Client: My target is a DUF1902 domain-containing protein from Streptomyces, and my binder is an antibody Fv.

Target: MAAEISMPVHVRVGEHEGHWGDLTVPVTDGTVSEQDVRRHLVAFLRECAAQLEAELTEEVPDAAAHG

Starting design: VH: EVQLVQSGAEVKKPGSSVKVSCKASGYTFIYFRIHWVRQAPGQGLEWIGYIIPANGNTKYAQKFQGRVTLTSDKSTSTAYMELSSLRSEDTAVYYCARKPLLTNGFGVWGQGTTVTVSS VL: DIQMTQSPSSLSASVGDRVTITCRASEHIRSSLSWYQQKPGKVPKLLIYNAKFLKEGVPSRFSGSGSGTDFTLTISSLQPEDVATYYCQHSYSYPLTFGQGTRLEIK

This is the structural model for those sequences.
């Protein structure tokens, strides 16, 4: 069973700042590989971009907005 | 659309346990913590804890340590809160909640699950 | 743990009044403060985040200010639909804690 570490992702854009989410990556021989961090970060950032993009295009948020 | 949908109301006896579910949809479940908050009738809001769904790591408020267990199931995008050794003062509405991006507050809430503890 | 103390516990005001609710943190929390509105039987609604930024869709009569330990929620011109209980909440460190709430009514 591979050990894992969760690393919080905090983002600041000027005065807007917050904890956006967490990356959970494997730990191998006491280390976390740069490639694993990069891979998980790319996937996380793409998800964040999709959520931000959806928020920009919503005019009337409700449960029926998705068809 | 990001949604959290909770299980239905529960009526429980003192000393028993309750397990409330919170199904997430509209986003990638593993990246975002699920928080739990409760509100007793006529009272304020009280943070219980969070879970990181990717690996099950949790943090609990000291008041609930030892009685609450937060879990999640990645395959169903569902978080669970189990509260044991129920007392009458545990009667409350229990919410799951998530922070939207760009905020440090809870902008997405489940609809709430009423738990009533009575003899 | 950081304690959040709201003032007043309740207030009654007339439509059109300027309403001010304060929130004090027992420790410095920078600007990591949110304000919520909750109407009876409803889930809390996020109004203000990072002390001063309005959540999308919240009327511009709501504003927030403060940093450090002292924070204020202001309604510039009270409307009938603003009758609710208001909560502040910090997210500076764990555990997260809420103020005890301020019940706002129209007189």
């Amino acid at each position: 069973m591979a050990a894992e570490i969760s690393m919080p992702v905090h983002v600041r854009v000027g005065e807007h700042e917050g904890h956006w989410g967490d990356l959970t990556v494997p730990v191998t021989d006491g280390t976390v590989s740069e490639q694993d961090v990069r891979r998980h970060l790319v996937a996380f950032l793409r998800e964040c971009a999709a959520q931000l993009e959806a928020e920009l295009t919503e005019e009337v948020p409700d449960a029926a907005a998705h068809g | 659309e990001v949604q959290l949908v909770q299980s239905g109301a529960e009526v429980k006896k003192p000393g028993s346990s309750v397990k409330v579910s919170c199904k997430a949809s509209g986003y990638t479940f593993i990246y975002f913590r699920i928080h739990w908050v409760r509100q007793a009738p006529g009272q304020g809001l009280e943070w219980i804890g969070y879970i990181i769904p990717a690996n099950g790591n949790t943090k609990y408020a000291q008041k609930f340590q030892g009685r609450v267990t937060l879990t999640s199931d990645k395959s169903t995008s569902t978080a669970y809160m189990e509260l044991s050794s129920l007392r009458s003062e545990d009667t409350a509405v229990y919410y799951c909640a998530r922070k939207p991006l760009l905020t440090n507050g809870f902008g997405v809430w489940g609809q709430g699950t009423t738990v009533t503890v009575s003899s | 743990d950081i304690q959040m103390t709201q003032s007043p516990s309740s207030l009654s005001a007339s439509v059109g009044d300027r309403v001010t609710i304060t929130c004090r943190a027992s420790e410095h929390i920078r600007s990591s403060l949110s304000w919520y509105q909750q109407k009876p039987g409803k889930v809390p609604k996020l109004l203000i985040y990072n002390a001063k930024f309005l959540k999308e869709g919240v009327p511009s009569r709501f504003s927030g200010s403060g940093s450090g330990t002292d924070f204020t929620l202001t309604i510039s011109s009270l409307q009938p639909e603003d009758v609710a209980t208001y909560y502040c909440q910090h997210s500076y460190s764990y555990p997260l804690t809420f103020g005890q709430g301020t019940r706002l009514e129209i007189k």

How does it sit?

Consultant: The structures and binding effects here are plausible, but all are computed rather than measured. Binder residues are marked HC (heavy chain) or LC (light chain) and numbered sequentially along each; unmarked residues are the target's.

In CDR-H1, HC Y31 pairs backbones with strand residue D22 and rests against helix residues A43, F44 and E47. HC T28 hydrogen-bonds to E47, HC F32 spans strand and helix, and HC R33 forms a salt bridge with D22. In CDR-H3, HC L101 and HC L102 cover W20 and L52. CDR-L2 meets E15 through E17.

Client: What does HC Y31F do as a first step?

Consultant: Computed binding goes down sharply against the parent, the best design so far. No reliable pose emerges. Phenylalanine lacks only the hydroxyl, and the bond to D22 uses the backbone, so the contacts don't explain this loss.

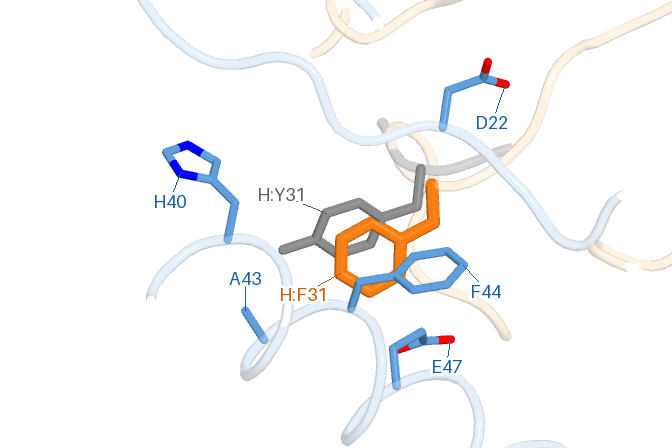
HC Y31F laid onto the parent's pose, with the old side chain gray, the new one orange and target residues, including D22 and F44, blue. These views use one predicted model apiece and draw its polar contacts as dashes; some don't hold up in repeat predictions, and the text doesn't count them.

Client: And HC Y31V with LC F53H?

Consultant: That ranks far lower, and its placement is uncertain. Valine may be too short to reach the helix, while histidine puts a more polar ring where LC F53 lies against E15 and H16. Their effects can't be separated.

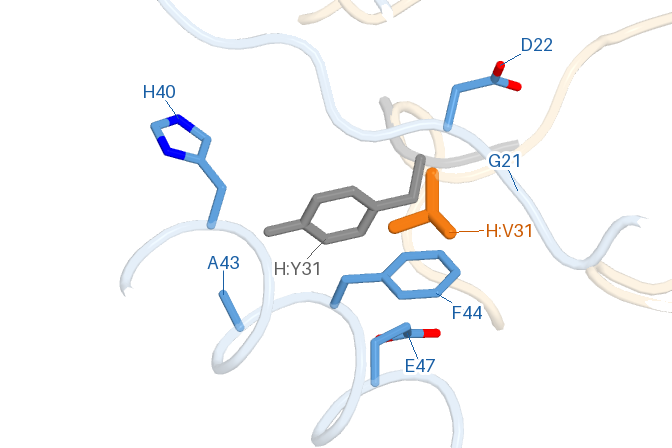
HC Y31V on the parent's pose, near target A43, F44 and E47.

Client: What about HC Y31M with LC F53L?

Consultant: The predicted effect is strongly negative, again without a dependable pose. Both positions stay hydrophobic but lose their rings, suggesting that hydrophobicity alone is insufficient in at least one.

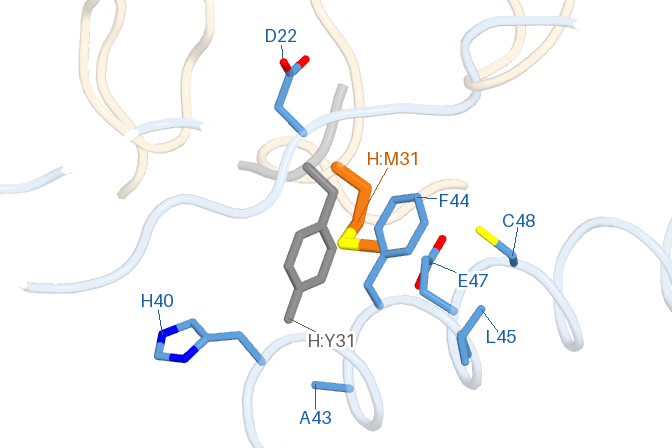
HC Y31M on the parent's pose, beside target F44, E47 and C48.

Client: How does LC R30K fare?

Consultant: It ranks about level, so the parent stays. The CDR-L1 arginine sits near the similarly charged R12, whereas lysine makes no lasting contact. Any repulsion relieved brings no evident benefit.

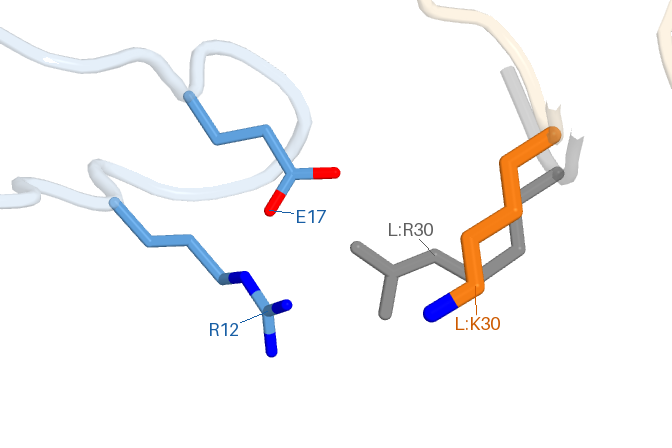
LC R30K with target R12 and E17.

Client: Suppose HC Y31H accompanies LC F53L.

Consultant: The pair is far inferior by the score and can't be placed with confidence. Histidine offers the helix a polar aromatic ring, but doesn't stand in for tyrosine here, at least alongside the LC edit.

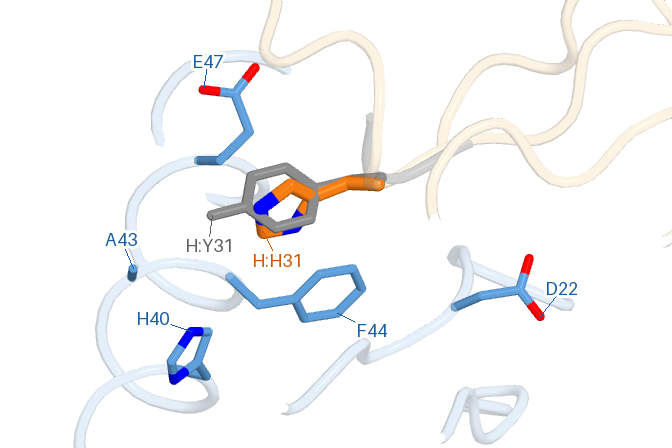
HC Y31H among target D22, H40, F44 and E47.

Client: What happens with HC L101G?

Consultant: The modelled interface deteriorates. Leucine nestles against W20, C48 and L52; glycine gives that up and makes a backbone hydrogen bond to W20. That bond apparently can't repay the lost nonpolar packing.

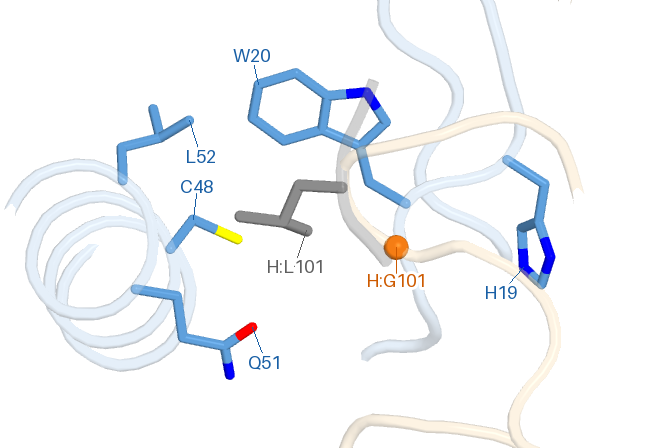
HC L101G with target W20, C48 and L52.

Client: And HC Y31L together with HC R33S?

Consultant: Computed binding goes down, and the pose is unresolved. Leucine removes the ring facing the helix, and serine can't reproduce arginine's salt bridge to D22. Either could be responsible.

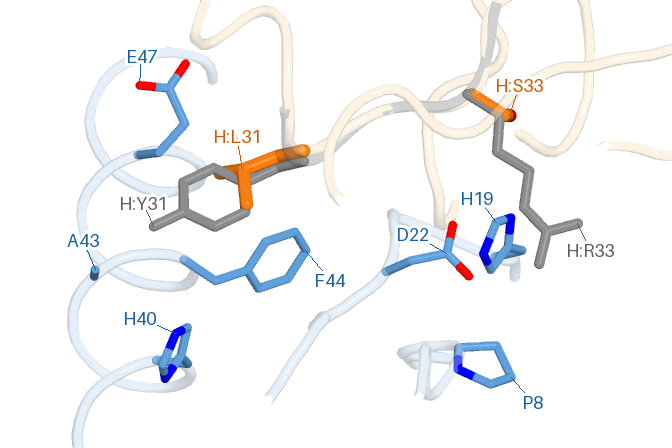
HC Y31L and HC R33S on the parent's pose, near target H19, D22 and F44.

Client: What of HC I52L with HC R98I?

Consultant: This step ranks much lower, with no trustworthy pose. In the parent, HC I52 leans on D22 and HC R98 hydrogen-bonds to Q51. One edit changes the branching and the other removes a polar donor; neither is tested alone.

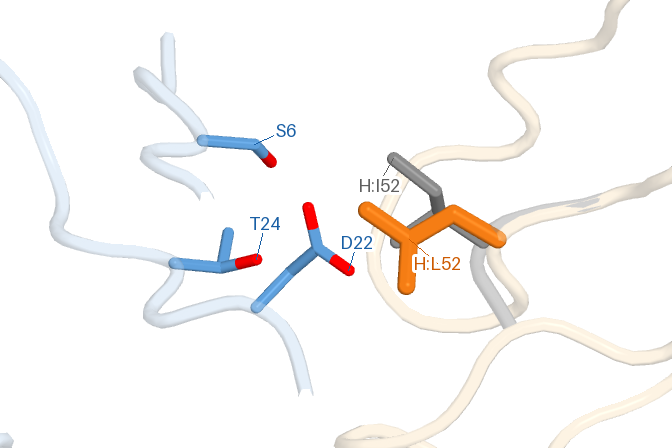
HC I52L beside target S6, D22 and T24.

Client: How about HC A54G with HC L101P?

Consultant: The modelled interface improves, and this becomes the parent. Proline keeps the packing against W20, C48 and L52, adds Q51, and may stiffen the loop. Glycine only grazes T24, where alanine rests.

The pose also shifts. Salt bridges form from HC K74 to E4 and from LC K55 to E55, and HC N55 moves its packing from T24 to S6. HC Y31 loses its packing with E47, and LC N50 its bond to E17. Neither edit can take sole credit.

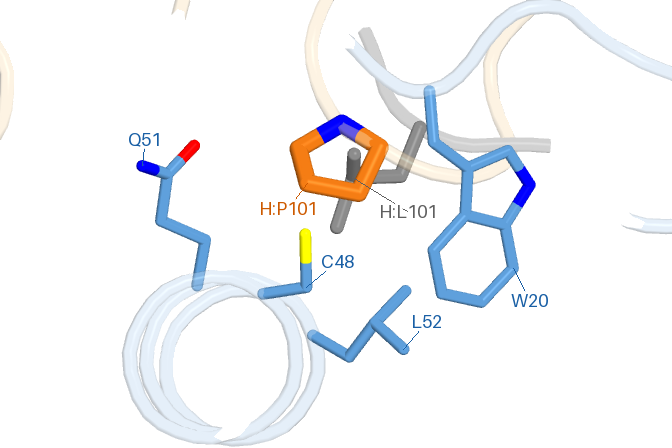
HC L101P with target W20, C48, Q51 and L52.

Client: What does HC L102W do?

Consultant: Computed binding goes up, and the edit is carried forward. Tryptophan retains W20 and L52, reaches V13 and H16, and bonds to H16 through its backbone. Nearby, HC K99 engages H19 and HC P101 gains a backbone bond to W20. The broad ring probably fills this surface more completely than leucine.

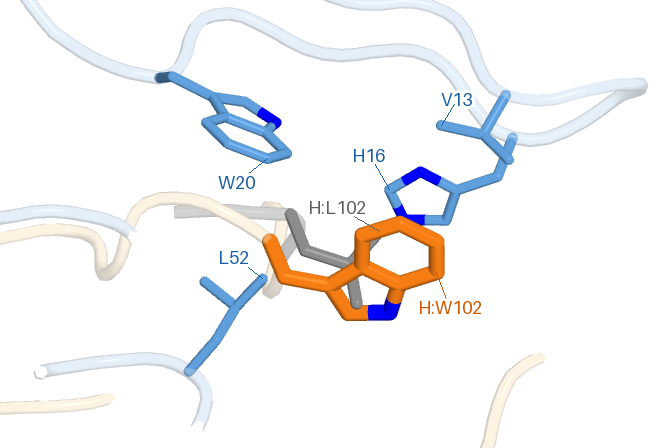
HC L102W with target V13, H16, W20 and L52.

Client: And HC Y27H with LC N50K?

Consultant: That is inferior by the score. Either residue at HC 27 merely brushes E47 and Q51. LC N50 hydrogen-bonds to the E17 backbone again in this parent, and lysine loses that bond without gaining a salt bridge. The HC N55 bond to S6 and HC K99 packing against H19 also go. The LC edit looks the likelier cause, but isn't isolated.

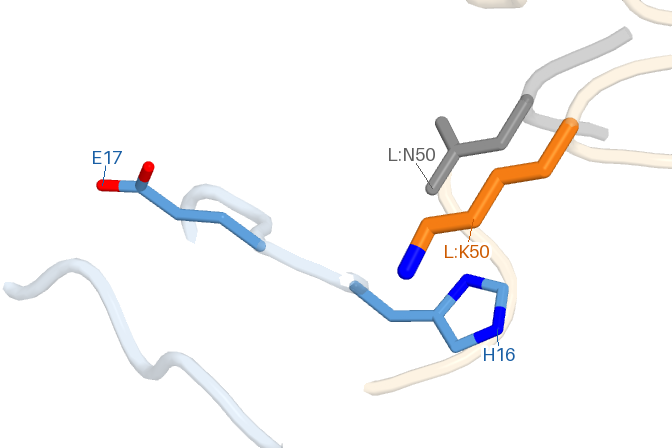
LC N50K beside target H16 and E17.

Client: What about HC R33V alone?

Consultant: The predicted effect is negative. Arginine lies against H19 and D22 and pairs with the latter's charge; valine scarcely reaches either. Hydrogen bonds from HC N55 to S6 and HC K99 to H19 disappear too. This strand seems to favor a long, positive side chain.

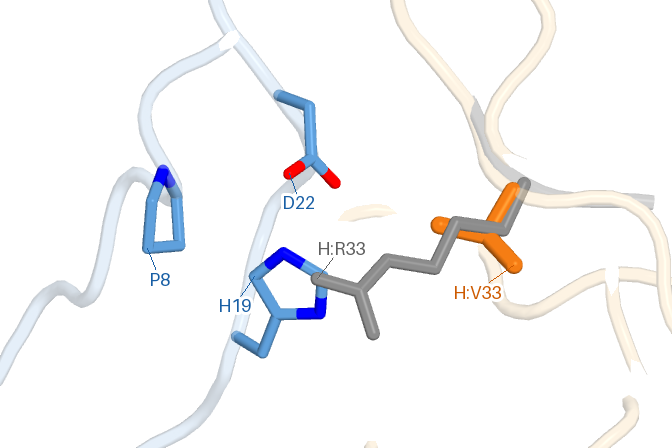
HC R33V with target P8, H19 and D22.

Client: How do HC W102D and LC K52Y fare together?

Consultant: They rank lower. Aspartate still meets W20 and L52 but gives up V13 and H16, while tyrosine forfeits lysine's salt bridge to E15. HC K99 also lets go of H19. Both the smaller packing surface and the lost charge pair may contribute.

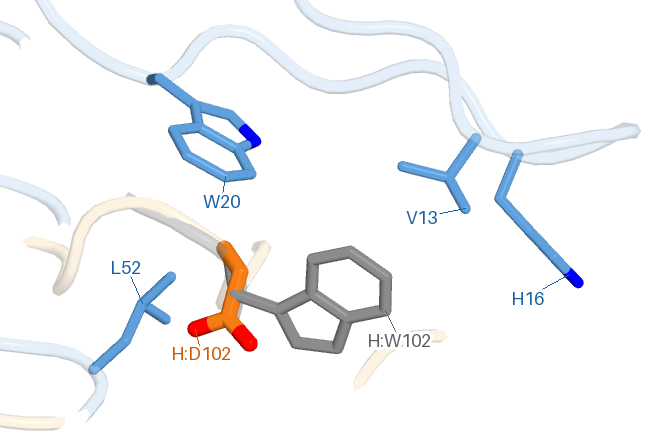
HC W102D with target V13, H16, W20 and L52.

Client: And HC P101D?

Consultant: The modelled interface deteriorates badly. Proline's packing against W20, C48, Q51 and L52 and its backbone bond give way to faint contact with G18 through W20. HC K99 loses H19, and HC W102 loses V13. A carboxylate is probably too costly to bury in this largely nonpolar patch.

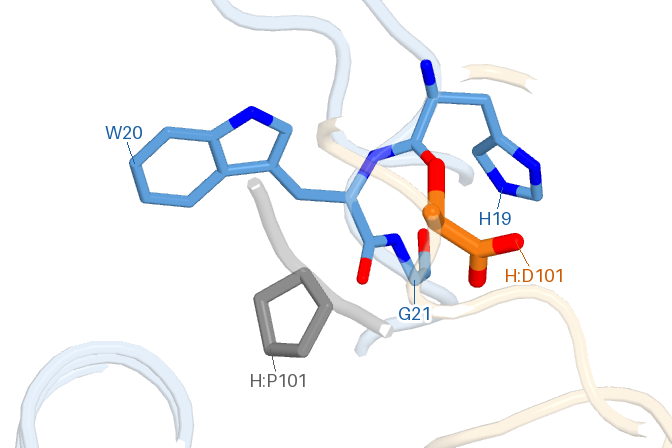
HC P101D, with the parent laid onto the new pose, near target H19, W20 and G21.

Client: What comes of HC P100G with HC N104Q?

Consultant: The pair is superior by the score, and both edits are kept. HC 100 only skims the target before and after. At HC 104, asparagine's bond to the E17 backbone gives way to glutamine's bond to the H19 backbone, plus packing against G18. Meanwhile HC K99 releases H19, and HC F32 loses contact with C48. Glycine may let the loop adjust to glutamine's longer reach, though their shares are unknown.

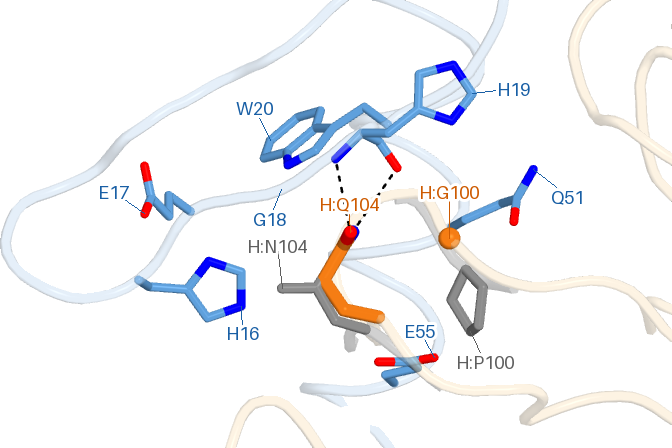
HC N104Q and HC P100G with target E17, G18, H19, W20 and Q51.

Client: Which design is best overall?

Consultant: That one, which ranks far higher than the start. It carries HC A54G, HC P100G, HC L101P, HC L102W and HC N104Q, and its interface is predicted with confidence.

Final design: VH: EVQLVQSGAEVKKPGSSVKVSCKASGYTFIYFRIHWVRQAPGQGLEWIGYIIPGNGNTKYAQKFQGRVTLTSDKSTSTAYMELSSLRSEDTAVYYCARKGPWTQGFGVWGQGTTVTVSS VL: DIQMTQSPSSLSASVGDRVTITCRASEHIRSSLSWYQQKPGKVPKLLIYNAKFLKEGVPSRFSGSGSGTDFTLTISSLQPEDVATYYCQHSYSYPLTFGQGTRLEIK

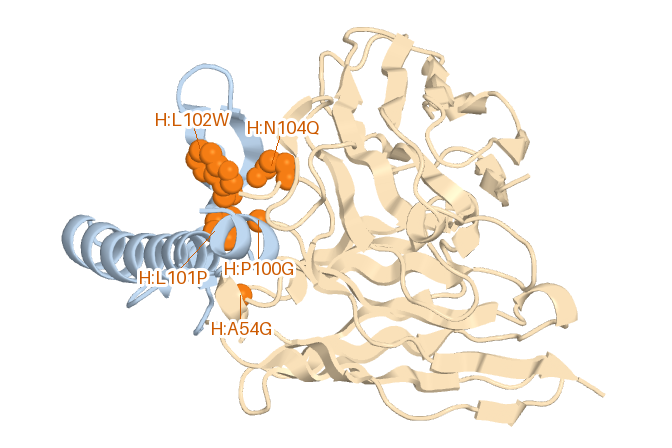
The final complex, with the target pale blue, the binder pale orange and side chains that differ from the start as orange spheres.

Client: So what does this target want from a binder?

Consultant: The predictions favor nonpolar cover around W20 and L52, with proline at HC 101 and tryptophan at HC 102. They favor tyrosine at HC 31 against the helix, where even phenylalanine ranks far lower, and arginine at HC 33 opposite D22.

Paired edits give more tentative support to the surrounding polar contacts: HC Q104 and LC N50 to the target's backbone, HC R98 to Q51, and LC K52 to E15.

For predicted binding, avoid replacing HC Y31, putting a short neutral residue at HC 33, stripping the side chain from HC 101, or placing aspartate there and probably at HC 102.